How can a small protein cover exposed hydrophobic side chains while accommodating the charged and polar groups around them? That was the problem posed by a largely helical site on a WYL domain-containing protein from Cyanobacteriota, where a phenylalanine and a leucine lay among basic, acidic and amide side chains.

Target sequence: MKGKNSWEKICKEIQERSLNQTLLEIESAEKLRKQIFKCLNDASNEKILSTNLSELHQLLKISNGKQGYYEITGGGKDSKRNFKRNPDIPHFKLNNGRWFDFAITIDETIRPAQIIGFDFEIRFPKREGEIVASFLRIDLNLPDHRNDERDLRFHLHPNNGDIMIHSPPMSPLEILHMFLYGMNIREKPRTY

Starting minibinder, 63 residues: MKRSKKKVKEFIKLYKKELKKYADDLGFDDEEVEEYARDAVKFMDDEELKEAIETFKEVLGLL

Computed backbone of the complex, before any changes:
């Protein structure tokens, strides 16, 4: 009982620290989209992304589903997330064969505007014998999403959608930089 | 890097022409378009610059 109670207290402390961050405050959805475009195009110019300038613009959309709420999407099709990891669904491509998409939800009904949810997922080239691409997903749950399994706003799924753990608090731009520059994965499993 | 000044100027012109198609939608003013084009060329050697010029000519329908 002591360890389980300690873990519950730790989870509450992690959540409180994560929510006491200003990293989710933004000037506007339009300014965030502009910053994302700059980030992606810089990576394209550096030969990190193989997605070119006109493709970047086509993939990076903004929409207003209801007054004061905005969605920025990078990739995807027909407002549906690519949870089946179908490579034919529009996405950003890295020169190393990795590929990703994302969606971000912004609330501009409050000042300053707030990022209230997102999902970012990067997929790796299929290794020999894999049926589906390996992936990492990083999410921010919507504010009202609270239950025993879903109390965590910031979380990640390491190569399995059924596994969820706390993630560091990260902004969309920080996650994009991590996807573009900060991920190393072994091409093959270690052998001993 | 040894780069032709002529190719640098041509690349900047082509890059700006492509980015200007989207500038209003993305919220870029003319100064930002110019700055971004100059930043883009910083990462290219002469061979990369030649290839990029050809690519932009194709995208813009100039070949």
């Amino acid at each position: 009982m002591k360890g389980k109670n300690s873990w519950e207290k730790i989870c509450k402390e992690i959540q409180e620290r994560s929510l006491n961050q200003t990293l989710l405050e933004i000037e506007s959805a339009e300014k965030l989209r502009k910053q994302i475009f700059k980030c992606l195009n810089d990576a394209s110019n550096e030969k990190i992304l193989s997605t070119n300038l006109s493709e970047l613009h086509q993939l990076l959309k903004i929409s207003n589903g209801k007054q004061g709420y905005y969605e920025i999407t990078g990739g995807g099709k027909d407002s549906k997330r690519n949870f089946k990891r179908n490579p034919d669904i529009p996405h950003f491509k890295l020169n190393n064969g990795r590929w990703f998409d994302f969606a971000i939800t912004i609330d501009e009904t409050i000042r300053p505007a707030q990022i209230i949810g997102f999902d970012f997922e990067i997929r790796f080239p299929k290794r020999e014998g894999e049926i589906v691409a390996s992936f990492l997903r990083i999410d921010l749950n919507l504010p009202d999403h609270r239950n025993d399994e879903r109390d965590l706003r910031f979380h990640l799924h390491p190569n399995n959608g059924d596994i969820m753990i706390h993630s560091p608090p990260m902004s969309p731009l920080e996650i994009l930089h991590m996807f573009l520059y900060g991920m190393n994965i072994r091409e093959k499993p270690r052998t001993y | 890097m040894k780069r032709s000044k002529k190719k640098v100027k041509e690349f900047i012109k082509l890059y700006k022409k492509e980015l200007k198609k989207y500038a209003d939608d993305l919220g870029f003013d003319d100064e930002e378009v110019e700055e971004y084009a100059r930043d883009a060329v910083k990462f290219m050697d002469d061979e990369e610059l030649k290839e990029a010029i050809e690519t932009f000519k194709e995208v813009l329908g100039l070949l």

All structures and outcomes here were computed, and none was confirmed by experiment. Each step introduced one or two mutations into the running best binder, initially the starting design, and was judged against it.

The first step, Leu26Asp in helix 1, ranked worse. The leucine had rested against target Phe37 and His57, whereas the aspartate variant could not be placed on the target with confidence. A carboxylate is costly to remove from water and probably made a poor substitute for a hydrocarbon beside these rings. Leucine stayed.

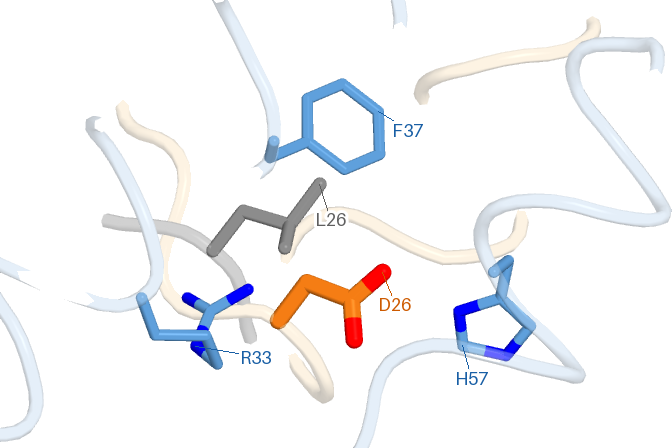
Leu26Asp beside target Arg33, Phe37 and His57, with the old side chain in gray, the new one in orange and target residues in blue. Throughout, dashed lines are the polar contacts of just the one model drawn; the text counts only contacts that most of the models share.

Met44Lys/Thr55Tyr came out ahead in the prediction and became the running best. In helix 3, binder Thr55 had lacked a steady partner, but the longer tyrosine lay against target Asn52 and hydrogen-bonded to it and Ser54. Neither residue at loop position 44 engaged the target consistently. Elsewhere, binder Phe43 met target Asn45, while binder Tyr36 lost hydrogen bonds. The new tyrosine offered a plausible explanation, although neither mutation was tested alone.

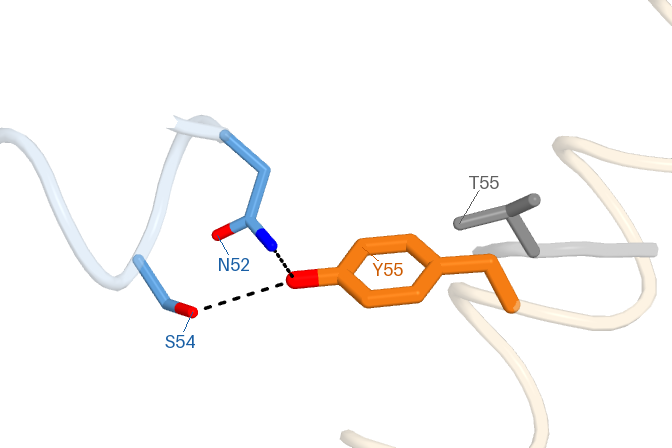
Thr55Tyr with target Asn52 and Ser54.

On that background, Tyr15Ser in helix 1 was predicted to impair binding severely. The tyrosine had done double duty, hydrogen-bonding to target Asn41 and leaning on Leu53. Serine kept neither contact, and binder Phe56 also lost touch with target Leu53. Retaining a hydroxyl was apparently of little use without the ring that carried it to the target.

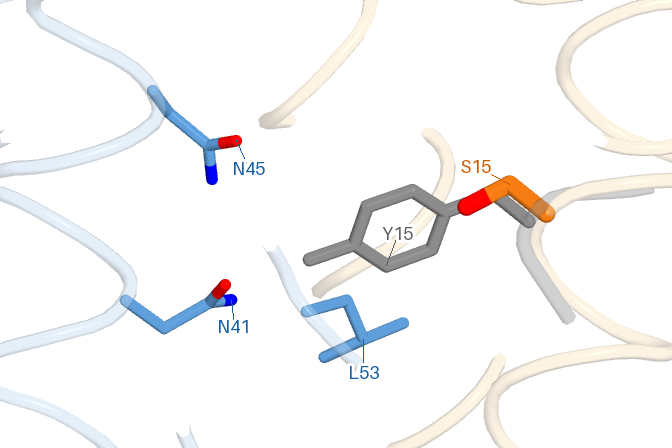
Tyr15Ser near target Asn41, Asn45 and Leu53.

Next, Phe28Leu, in the loop after helix 1, ranked better. Phenylalanine had touched target Lys34 and Phe37, and leucine kept only Lys34. However, binder Tyr36 now reached target Phe37, binder Asp39 formed a salt bridge with target Lys38, and binder Tyr22 gained a hydrogen bond to the backbone of target Ser54. The smaller side chain may have let the helices settle more favorably, outweighing contacts lost at binder Phe43 and Glu48. It joined Met44Lys/Thr55Tyr in the running best.

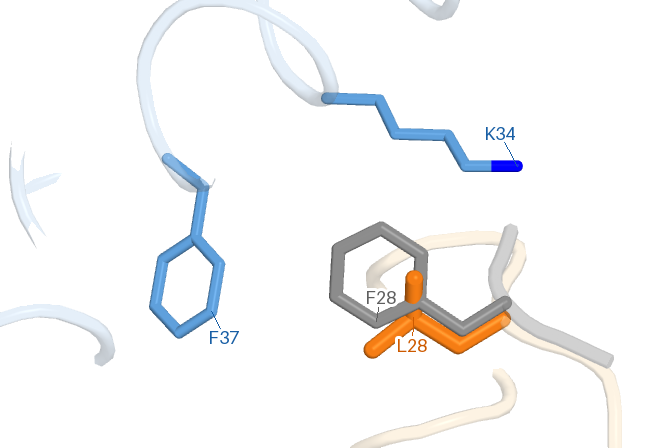
Phe28Leu with target Lys34 and Phe37.

The helix 1 pair Tyr15Ser/Tyr22Thr came out far behind in the prediction. Serine again lost the hydrogen bond to target Asn41 and only grazed Leu53. Binder Tyr22 had spanned target Leu53, Ser54 and His57, while threonine reached only His57. Because Tyr15Ser had already been costly alone, this step could not establish what the threonine contributed.

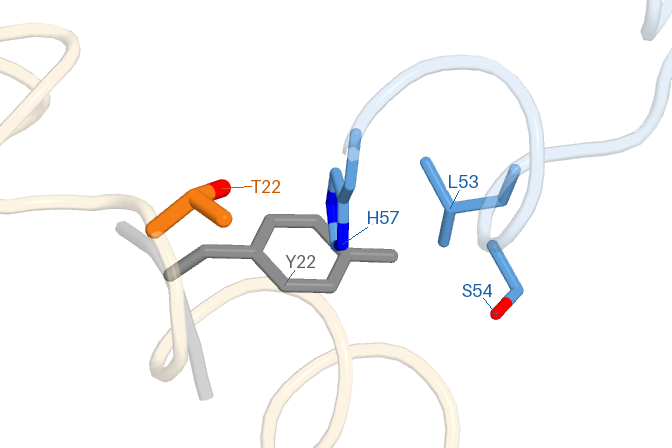
Tyr22Thr alongside target Leu53, Ser54 and His57.

Glu32Trp, in helix 2, ranked far worse. The glutamate had formed a salt bridge with target Lys34, and with tryptophan there was no reliable arrangement of the complex. Lost charge pairing, added bulk or both could have been responsible.

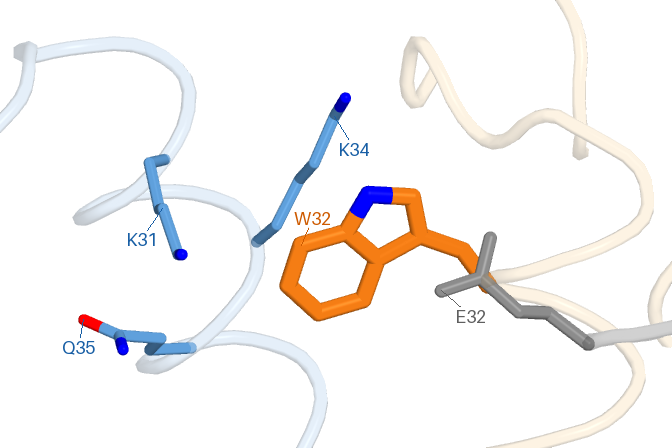
Glu32Trp near target Lys31, Lys34 and Gln35.

Back in helix 1, Glu18Leu was predicted to impair binding greatly. Glutamate had lain against target Leu53, yet the more hydrophobic leucine scarcely met it. Binder Tyr22 lost its hydrogen bond to the target backbone, and binder Lys42 left target Asn45 and Glu46. Glutamate can offer its methylene groups to a nonpolar neighbor while keeping its charge in water, a fit that branched leucine perhaps could not reproduce.

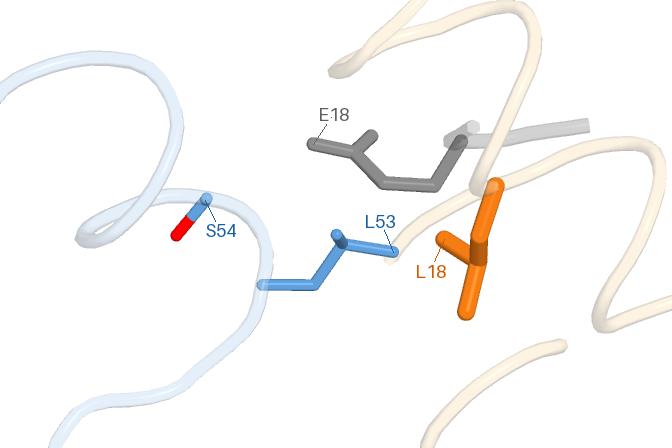
Glu18Leu with target Leu53 and Ser54.

With Leu19Phe/Tyr22Arg, also in helix 1, the design ranked far worse. Binder Leu19 had bridged target Phe37 and Leu53, with binder Tyr22 covering the adjoining surface. The variant's position on the target was uncertain, so its contacts could not be interpreted. Crowding by phenylalanine and loss of the tyrosine ring were both possible causes.

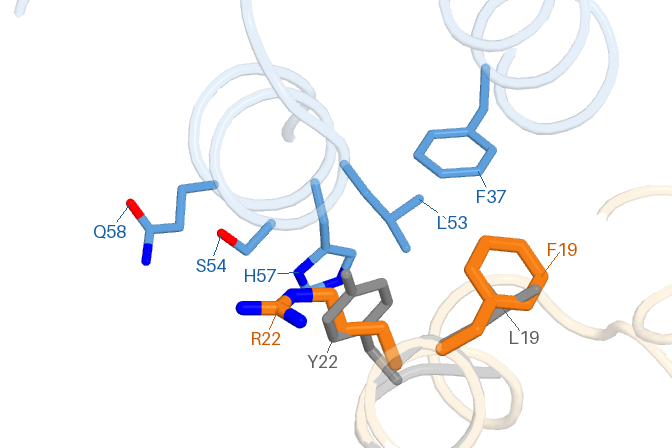
Leu19Phe/Tyr22Arg laid onto the earlier design's pose, with target Phe37, Leu53, Ser54, His57 and Gln58.

Asp25Glu, near the end of helix 1, came out behind in the prediction. Both acids made a salt bridge and a backbone hydrogen bond with target Arg33, plus a hydrogen bond to His57, so the local contacts did not explain the result. Binder Tyr22 did lose its hydrogen bond to target Ser54, suggesting that the extra methylene might have nudged the helix.

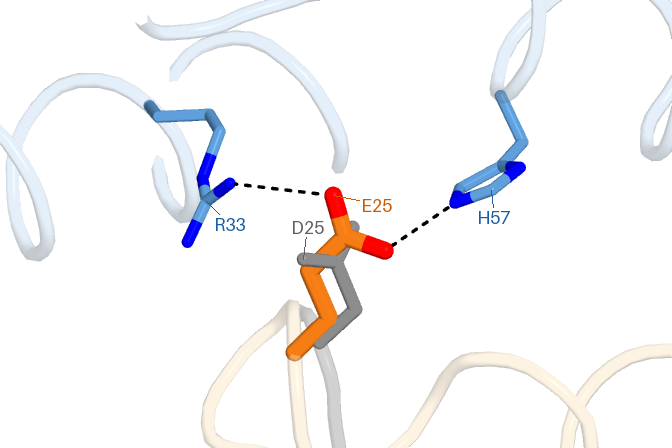
Asp25Glu with target Arg33 and His57.

The following step, Asp25Thr/Lys42Leu, ranked far worse. Threonine preserved the backbone hydrogen bond to target Arg33 but gave up the salt bridge and the bond to His57. In the loop after helix 2, leucine lost the contacts that lysine had made with target Asn45 and Glu46, although binder Phe43 took up those partners. Either mutation could have contributed to the decline.

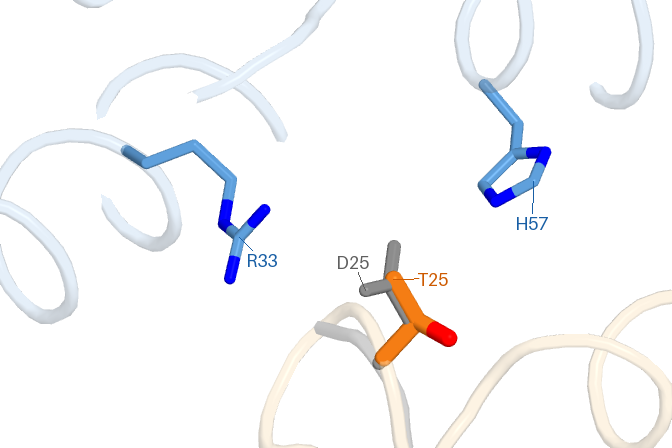
Asp25Thr beside target Arg33 and His57.

Leu28Asn was predicted to impair binding. Where leucine had rested on target Lys34, asparagine only brushed it, and the Tyr22 hydrogen bond and Asp39 salt bridge that the binder had gained with leucine disappeared. Lysine has a long nonpolar stem, which probably suited leucine better than an amide of similar size.

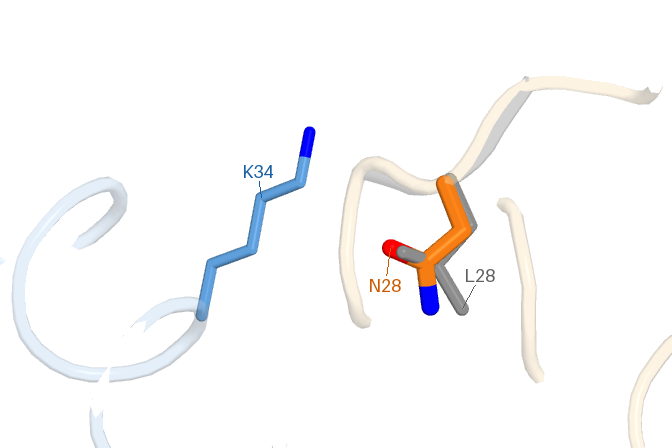
Leu28Asn next to target Lys34.

Leu28Glu/Phe56Glu fell far behind the running best in the prediction. Binder Glu28 traded the contact with target Lys34 for a salt bridge to Arg33, while binder Asp25 lost its own bridge and backbone bond to that arginine. In helix 3, glutamate abandoned the phenylalanine's contact with target Leu53. The new ion pair thus seemed merely to replace an existing one as hydrophobic cover was lost, though the two effects could not be separated.

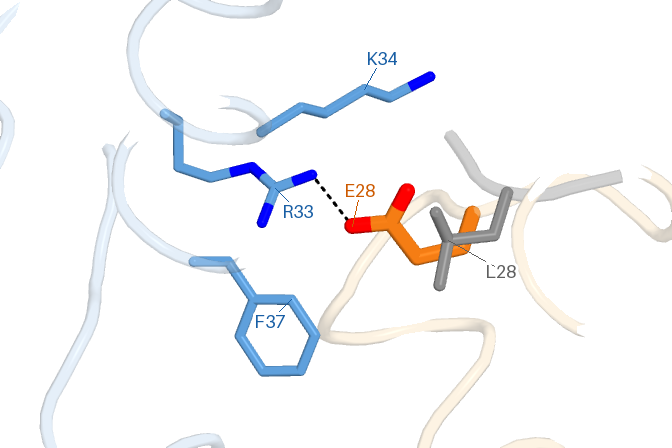
Leu28Glu with target Arg33, Lys34 and Phe37.

In helix 2, Glu32Tyr/Ala40Arg ranked far worse. Tyrosine exchanged the salt bridge for packing against target Lys34 and Phe37, and arginine hydrogen-bonded to target Asn45, which alanine had hardly reached. But the binder shifted, separating its Tyr15 from target Leu53 and its Leu19 from target Phe37. The local gains apparently came at the expense of helix 1.

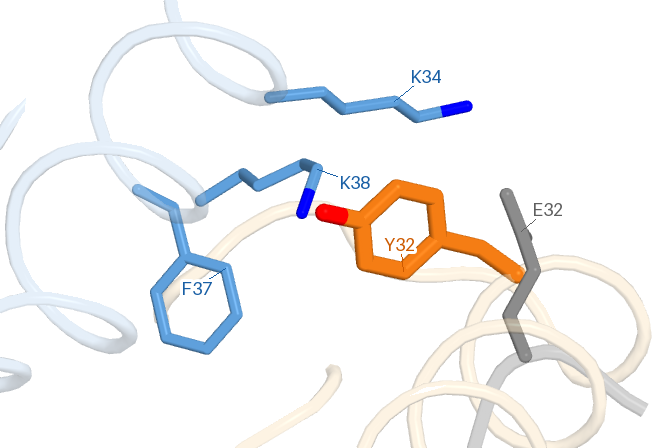
Glu32Tyr among target Lys34, Phe37 and Lys38.

Leu28Tyr was predicted to impair binding sharply. Tyrosine kept leucine's contact with target Lys34, added a hydrogen bond to its backbone and reached Phe37. Meanwhile, binder Leu19 lost target Phe37, and binder Tyr22 lost both target Leu53 and the bond to Ser54. Together with the earlier phenylalanine, this suggested that a ring here hindered the seating of neighboring residues.

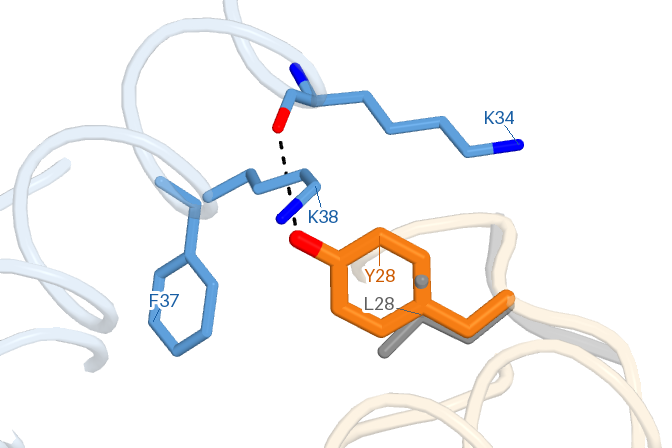
Leu28Tyr with target Lys34, Phe37 and Lys38.

Glu32Phe came out far behind in the prediction. The salt bridge to target Lys34 vanished, and the binder adopted a different pose, with the phenylalanine against target Met178 and Met183. Every variant with an aromatic residue here had moved or become hard to place, suggesting that the glutamate helped orient the binder.

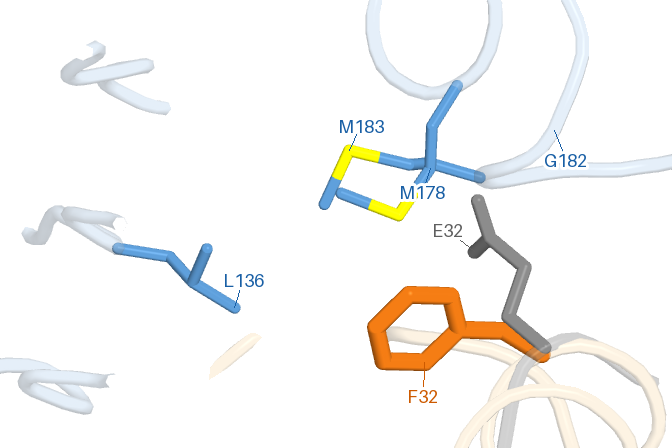
Glu32Phe with the old binder laid onto the new pose, near target Leu136, Met178, Gly182 and Met183.

Glu18Asp ranked far worse. Aspartate kept both the charge and the contact with target Leu53, so the contacts left this large effect unexplained. Since leucine had also fared poorly here, glutamate's length and shape may have mattered.

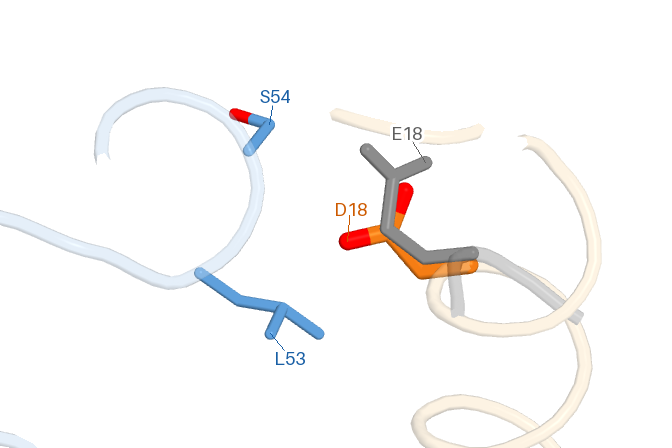
Glu18Asp beside target Leu53 and Ser54.

The best design overall was therefore Phe28Leu/Met44Lys/Thr55Tyr, which ranked far better than the start and had a confidently predicted interface.

Final sequence: MKRSKKKVKEFIKLYKKELKKYADDLGLDDEEVEEYARDAVKFKDDEELKEAIEYFKEVLGLL

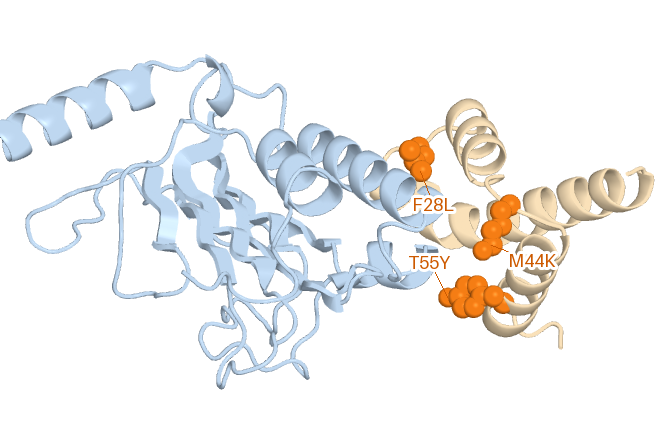
The final complex, with the target in pale blue, the binder in pale orange and side chains that differ from the start as orange spheres.

The predictions favored a binder that covered target Phe37, Leu53 and His57 with one face of helix 1, using leucines at 19 and 26, hydrogen-bonding tyrosines at 15 and 22, and glutamate at 18. Around that patch, they favored acids facing the target's bases: binder Asp25 at target Arg33 and binder Glu32 at target Lys34, accompanied by the untested binder Asp39 at target Lys38. Loop position 28 did best with leucine, nonpolar and moderate in size. In helix 3, binder Tyr55 and Phe56 reached target Asn52 and Leu53 respectively, though their support came only from paired mutations.

The changes to avoid, by these predictions, were aspartate at binder position 26, serine at 15, aromatic rings at 32, and rings or polar side chains at 28. Even exchanging one acid for the other at 18 or 25 was disfavored, as were new contacts that came at the cost of helix 1's fit against target Phe37 and Leu53.